User: The target is a glyoxalase/fosfomycin resistance/dioxygenase domain-containing protein from Echinicola.

Target sequence: MIKINPYLSFDGNCKEAMTYYQHCLGGKLSFMTMADGPMAEETPHEQLTQIMHAELRNGELVLMATDMQGPDGHRPGNDMGIQLIFDDEAEIHQCFDRLAEGGEIFEPVRKQFWGDIFGVLRDKFGKKWQVLLPSNQK

Starting nanobody, numbered sequentially: QVQLVESGGGLVQAGGSLRLSCVVSGSVSNVLLEGWYRQAPGKQRELVAAIDFLGNIHYVDSVKGRFTISKDNAKKTVYLQMNSLKPEDTADYFCNLFLADGGYKDVWGQGTQVTVSS

Predicted structure:
Amino acid sequence: MIKINPYLSFDGNCKEAMTYYQHCLGGKLSFMTMADGPMAEETPHEQLTQIMHAELRNGELVLMATDMQGPDGHRPGNDMGIQLIFDDEAEIHQCFDRLAEGGEIFEPVRKQFWGDIFGVLRDKFGKKWQVLLPSNQK
Amino acid sequence: QVQLVESGGGLVQAGGSLRLSCVVSGSVSNVLLEGWYRQAPGKQRELVAAIDFLGNIHYVDSVKGRFTISKDNAKKTVYLQMNSLKPEDTADYFCNLFLADGGYKDVWGQGTQVTVSS
């Protein structure tokens, strides 16, 4: 069985972002800082609060993130998005509104003519999201 | 479950070379760091070299330019090439994986002794 988990990169604000995603999505959040991890002594003092690894888990939802940067550094792009699939109409609207706060709405969350509820946004941390409530829930 | 087995240690003259190998068996996921640590008698274990999950390579200052960490994924093996060895490199050398697997944990091998004579 193959599974997929989004793994997000941040440039120093991973803790703020993942704390906000916990607010938006619910679940249990864990952090491993550079200070508490295996590289603490090799980490400059000003970087000790950066997040080595973070996880948000809520049932089947698994979201992972880091402030660490690869050899290429941090290069935000616009060619990826995360789709959240809902089974509750009130929840899809509430979650979309929370995620969109301080961000940019590309497609307002609304019912399409075939019955799906769908929306597209970029959040205040630069991450793109789609929300979907399929019309054939039953 | 996951086991790490080091080899390649031994006695060597100062200025010599050794290559340490660490064979990983079992299933692992979410490896955040693959590393070599060392511990001299009466001292704390210290990081020597590591590869992080983003592909960065790290060395402690005292071994930079002399030691090279590498890996062979097909053989599930992590290497430490140690050149220009000094008596102060004498220690037990340990392979380590740092994992995010239901929490954060280290997996350690049993170690291999490196002794550098003057």

All structures and effects on binding here come from computation rather than experiment.

Evaluate binder Ser29 to Pro with Leu54 to Val: better, worse or equivalent?

Model: A better binder is predicted, and it becomes the incumbent. In CDR2, Val54 covers target Met68, Gln69 and Gly70 as leucine does, while position 29 in CDR1 has no stable contact either way. Binder Asn30 gains target Met64, Phe98 loses target Met52, and Tyr104 loses target Phe31. Proline may stiffen CDR1, but neither substitution is tested alone.

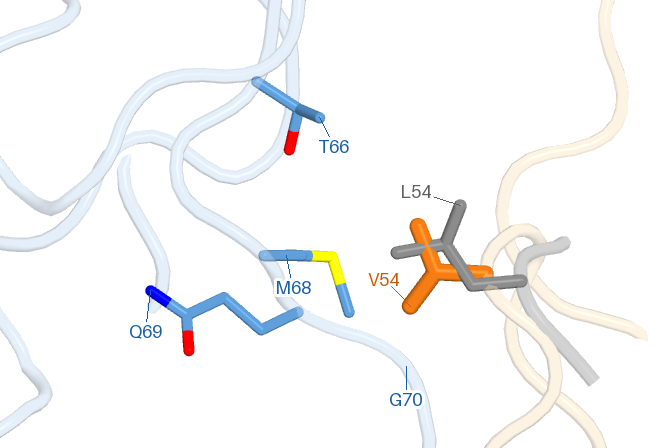
Leu54 to Val, with the old side chain gray, the new one orange, and target Thr66, Met68, Gln69 and Gly70 blue. In every panel, a dashed line is a polar contact in that particular model; some don't hold up in repeat predictions, and the text doesn't count them.

User: Compared with the incumbent, does Phe53 to Asn improve binding?

Model: No, predicted binding declines. The CDR2 phenylalanine rests against target Tyr7, Thr66 and Met68, whereas asparagine offers only a hydrogen bond to Tyr7. Elsewhere the binder regains target Phe31 but loses contacts with target Met68, Gln69 and His53. The polar bond apparently cannot replace the ring's packing.

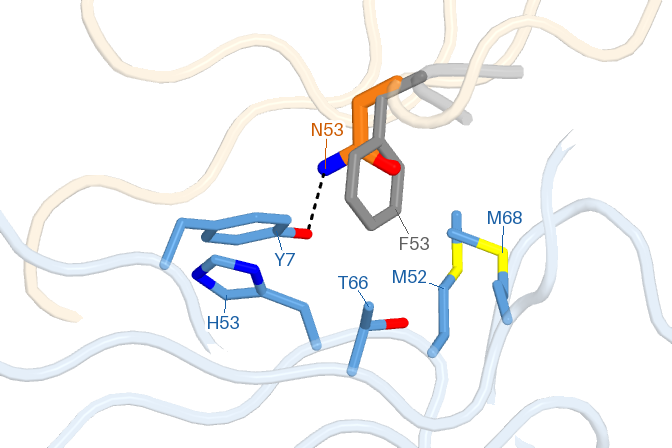
Phe53 to Asn, with target Tyr7, Thr66 and Met68.

User: Before I order Phe53 to Trp with Tyr104 to His, does the pair hurt binding?

Model: Yes, modelled binding suffers badly. In the incumbent, Phe53 meets target Tyr7, Thr66 and Met68, while Tyr104 in CDR3 lies against target Met32 and His53 and hydrogen-bonds to the latter's backbone. The variant cannot be placed reliably, so crowding by tryptophan or lost tyrosine packing are only possibilities.

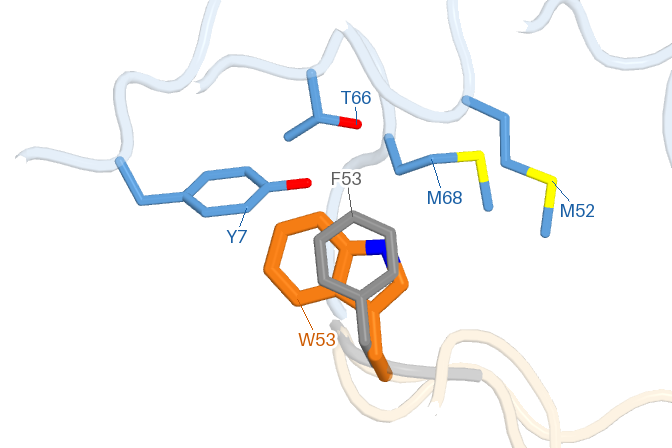
Phe53 to Trp, with target Tyr7, Met52, Thr66 and Met68.

User: Would ordering Leu32 to Gly with Ala100 to Tyr give me a better binder?

Model: No, a far worse one is predicted, with no dependable binding geometry. Binder Leu32 in CDR1 and Ala100 in CDR3 both touch target His53 in the incumbent. Glycine removes a nonpolar side chain and tyrosine adds bulk, and either could disrupt that patch.

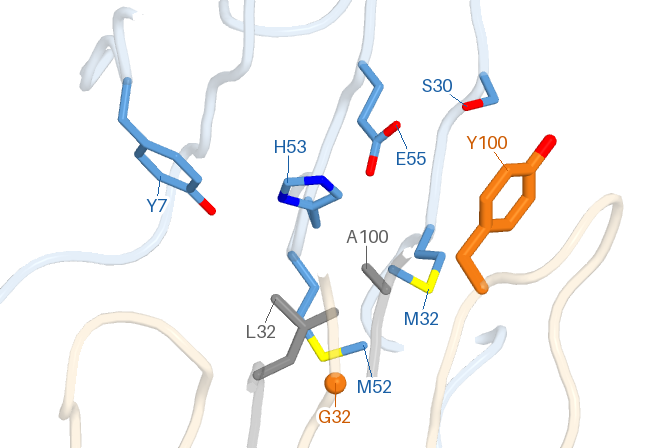
Leu32 to Gly and Ala100 to Tyr, with target Met32, Met52 and His53.

User: Does Asp52 to Phe make this a better or a worse binder?

Model: A much worse binder, by prediction. Asp52 in CDR2 sits against target Met68. A ring might seem a good partner for methionine, but no convincing complex emerges, which suggests too little room or a structural role for aspartate.

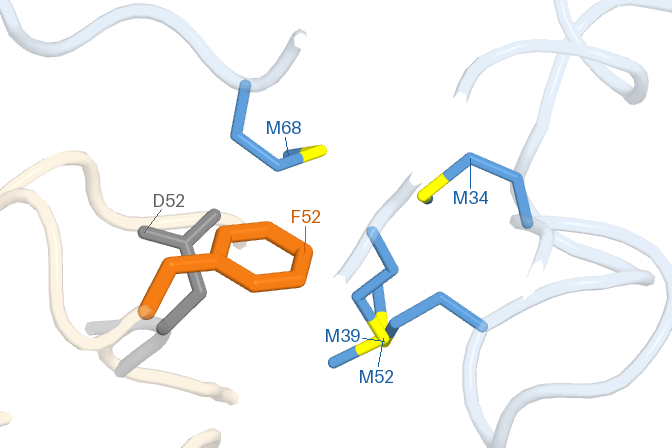
Asp52 to Phe, with target Met34, Met39, Met52 and Met68.

User: What does Asn56 to Glu do to binding?

Model: It weakens computed binding. Asn56 in CDR2 hydrogen-bonds to the backbone of target Gln69. Glutamate is longer, charged and lacks the amide donor, so it may lose that bond, although the variant's placement is too uncertain to tell.

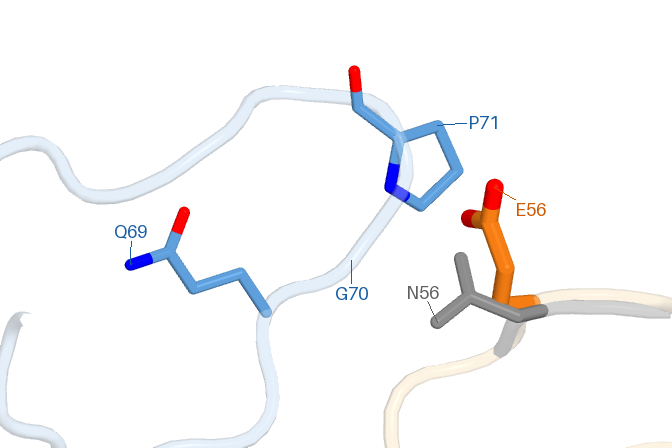
Asn56 to Glu, with target Gln69, Gly70 and Pro71.

User: Evaluate Leu33 to Tyr with Glu34 to Asp: better, worse or equivalent?

Model: Better in the prediction, so both CDR1 substitutions join the incumbent. Tyr33 keeps leucine's contacts with target Pro38 and Met39 and adds Met52, while position 34 has no lasting contact before or after. Binder Leu32 gains target Met32 and Phe98 gains target Gly37, though Tyr104 stops packing against target His53. Aromatic rings suit proline and methionine, which may explain the gain, but Asp34 could also contribute.

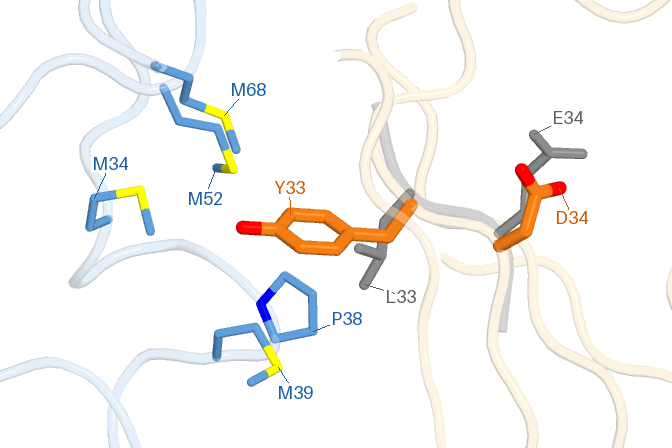
Leu33 to Tyr and Glu34 to Asp, with target Pro38, Met39 and Met52.

User: Against the incumbent, does Val54 to Leu with Ala100 to Arg improve binding?

Model: No, predicted binding falls sharply, and the new contacts are uncertain. Val54 lies along target Met68, Gln69 and Gly70, and Ala100 against target His53. The starting design accommodates Leu54, so the long, charged arginine is the likelier cause, though this step does not isolate it.

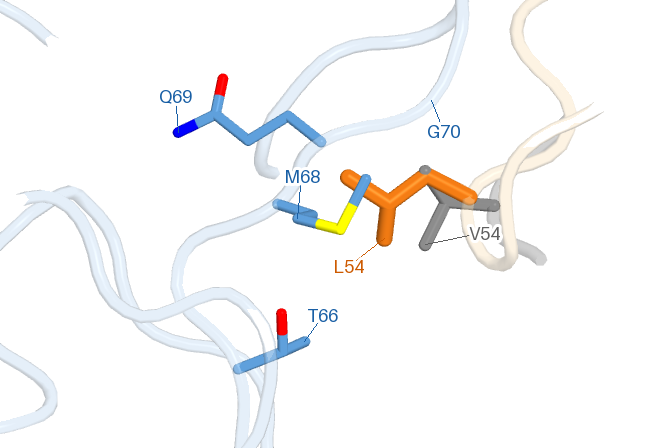
Val54 to Leu, with the variant overlaid on the earlier design's pose beside target Met68, Gln69 and Gly70.

User: Before Tyr104 to Pro goes on the order sheet, does it hurt binding?

Model: No, it is predicted to help, and it is carried forward. Tyr104 by now touches only target Met32. Proline keeps that contact, and binder Asn30 gains target His53. The compact ring may restrain CDR3 while supplying enough nonpolar surface for the methionine.

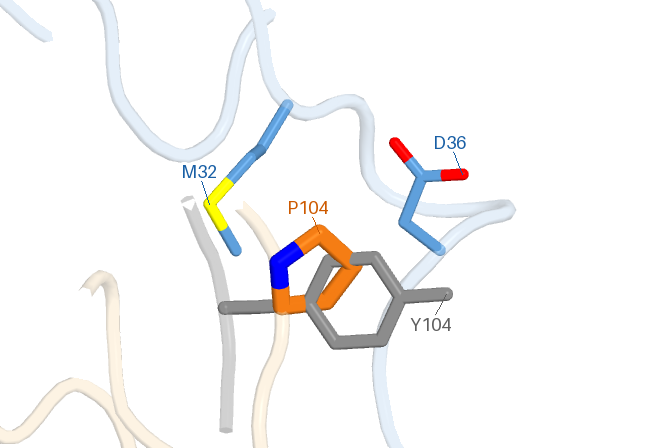
Tyr104 to Pro, with target Met32 and Asp36.

User: Would Phe53 to Leu give me a better binder than I have now?

Model: No, a worse one is expected. Leucine still reaches target Tyr7 and Met68 but misses Thr66. Hydrophobicity alone seems insufficient without phenylalanine's reach and flat shape.

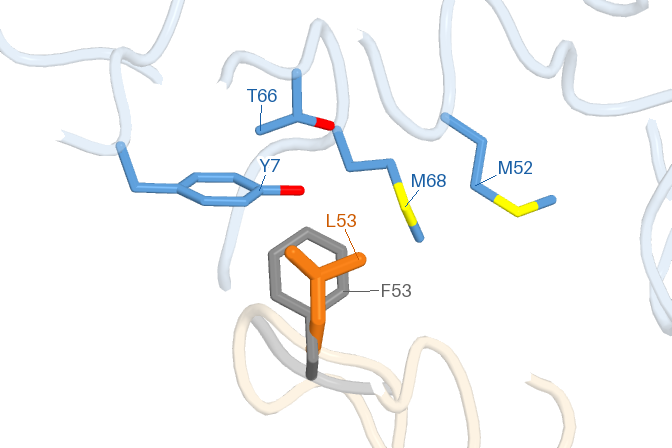
Phe53 to Leu, with target Tyr7, Thr66 and Met68.

User: Assess Asp52 to Leu: a better or a worse binder?

Model: A far worse binder, as modelled. Aspartate contacts target Met68, while the leucine variant has no trustworthy placement. As with phenylalanine, a nonpolar replacement fares poorly, hinting that aspartate's small size or polarity matters.

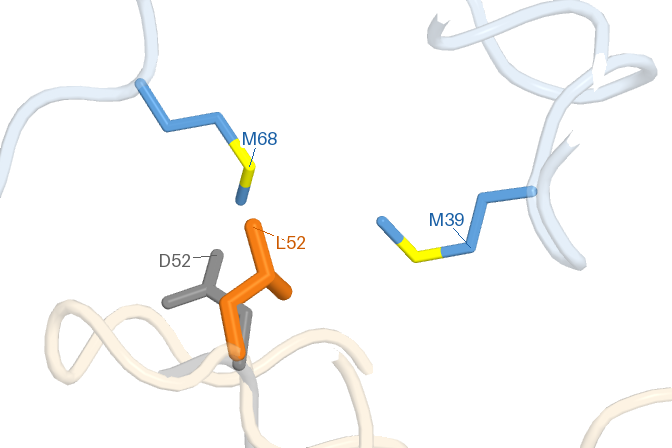
Asp52 to Leu, with target Met39 and Met68.

User: What does Phe53 to Tyr with Phe98 to Val do to binding?

Model: It greatly weakens predicted binding and leaves the complex unresolved. Tyrosine adds a hydroxyl where Phe53 meets target Tyr7, Thr66 and Met68. Valine shrinks a CDR3 side chain that spans target Met32, Gly37, Pro38 and Met52. Either could be responsible.

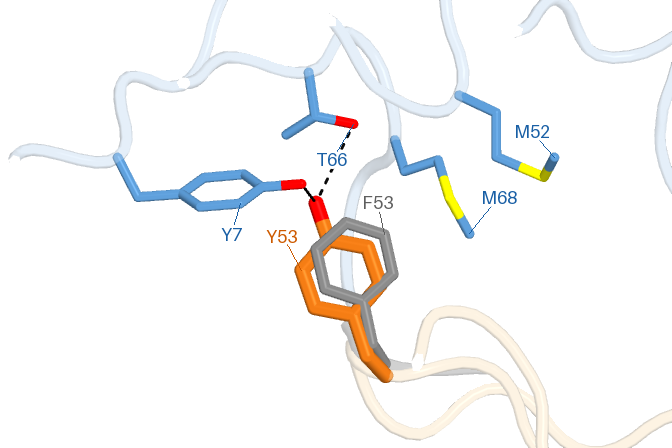
Phe53 to Tyr, with target Tyr7, Thr66 and Met68.

User: Evaluate Asn30 to Trp with His58 to Phe: better, worse or equivalent?

Model: Worse, according to the prediction. In CDR1, Trp30 keeps target His53 but trades Met64 for Tyr7. In CDR2, Phe58 touches target Met39 just as histidine does. The cost might come from that trade or from lost polarity at either position.

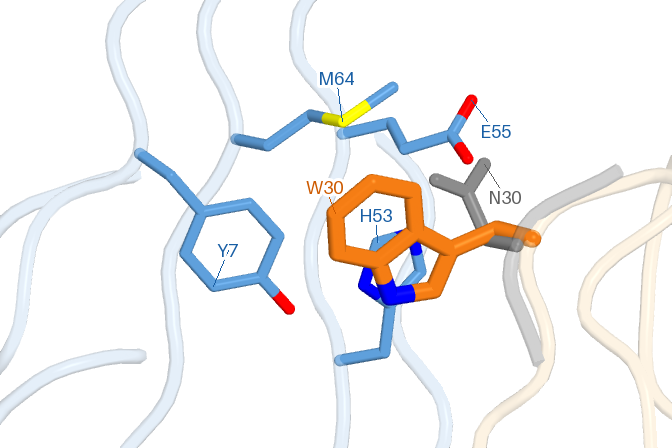
Asn30 to Trp, with target Tyr7, His53, Glu55 and Met64.

User: Does Leu32 to Val with Asp52 to Trp improve on the incumbent?

Model: No, computed binding drops steeply, with no reliable structure to inspect. Binder Leu32 now spans target Met32, Met52 and His53, which the shorter valine may not manage. Tryptophan replaces the aspartate beside target Met68, echoing the other bulky substitutions there, but the two effects cannot be separated.

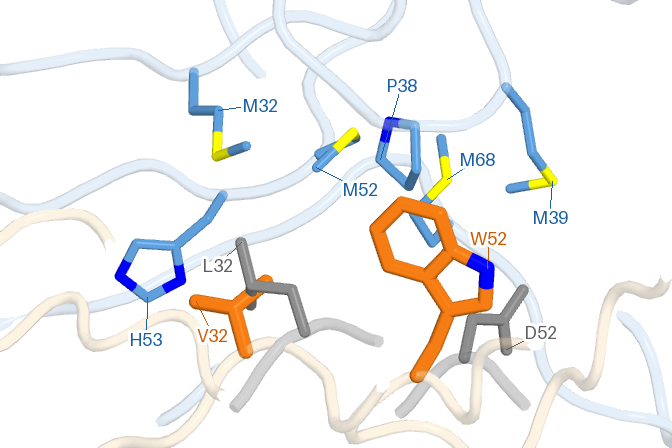
Leu32 to Val and Asp52 to Trp, with target Met32, Met52, His53 and Met68.

User: Before I order Tyr33 to Ser with Gly103 to Arg, does the pair hurt binding?

Model: Yes, binding is predicted to suffer severely. Tyr33 now covers target Pro38, Met39, Met52 and Met68, probably too much surface for serine. Gly103 in CDR3 only grazes target Met32, but arginine could crowd or reshape the loop. Without a credible model of the complex, both explanations remain open.

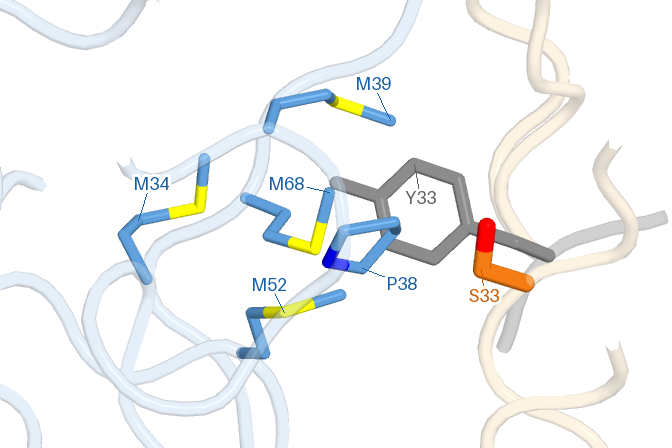
Tyr33 to Ser, with target Pro38, Met39, Met52 and Met68.

User: Would ordering Val31 to Thr give me a better binder?

Model: No, the prediction is a worse binder. Neither side chain at this CDR1 position consistently touches the target, but neighboring Asn30 loses target His53. The added hydroxyl may act indirectly by shifting the loop.

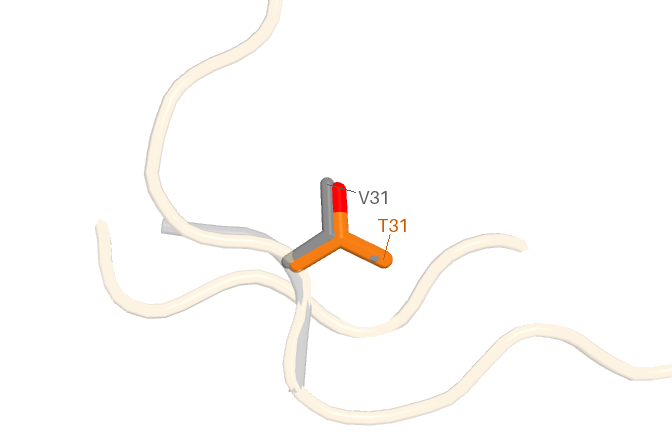
Val31 to Thr, with no target residue near enough to be drawn.

User: Does Pro104 to Met turn this into a better or a worse binder?

Model: A worse binder is expected. Methionine gives up proline's contact with target Met32, and binder Asn30 loses target His53 and Met64. This fits the idea that proline's rigidity helps seat the binder better than either methionine or tyrosine does.

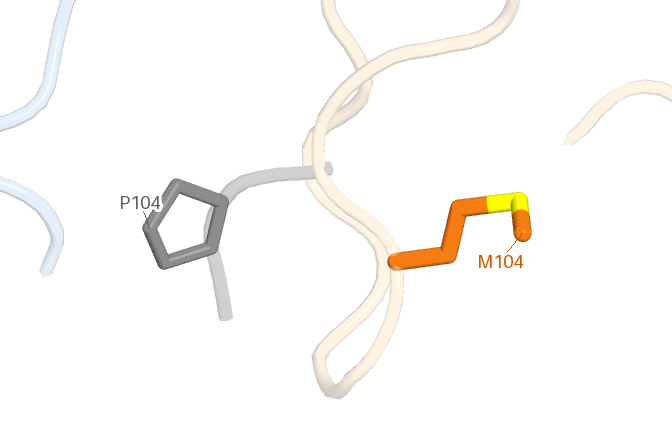
Pro104 to Met, with the old binder overlaid on the new pose and no target residue near enough to be drawn.

User: Which design is best overall?

Model: The incumbent carrying Ser29 to Pro, Leu33 to Tyr, Glu34 to Asp, Leu54 to Val and Tyr104 to Pro. It is predicted to bind far better than the starting design, and its interface is modelled with confidence.

Final sequence: QVQLVESGGGLVQAGGSLRLSCVVSGSVPNVLYDGWYRQAPGKQRELVAAIDFVGNIHYVDSVKGRFTISKDNAKKTVYLQMNSLKPEDTADYFCNLFLADGGPKDVWGQGTQVTVSS

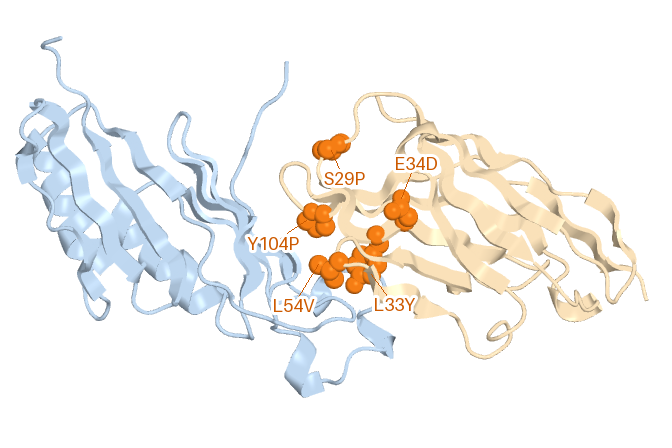
The whole final complex, with the target pale blue, the binder pale orange and side chains that differ from the start as orange spheres.

User: What does this target want from a binder?

Model: The predictions favor closely fitted nonpolar side chains on a methionine-rich surface. Binder Phe53 outperforms asparagine and leucine against target Tyr7, Thr66 and Met68. Binder Tyr33 and Phe98 set rings against target Pro38 and nearby methionines, while Leu32 and the small Ala100 share target Met32 and His53. Binder Pro104 suits target Met32, and Val54 follows target Met68 through Gly70, though Val54 and Tyr33 improve the design only as tested, alongside Pro29 and Asp34 respectively.

They also favor keeping small polar residues: Asp52 beside target Met68, Asn56 at the backbone of target Gln69, and probably Asn30 against target His53 and Met64. In the binder, they disfavor large hydrophobic residues at 52, glutamate at 56, threonine at 31 and methionine at 104. On evidence from paired substitutions only, they also argue against shrinking 32, 33 or 98 and enlarging 30, 53, 100 or 103.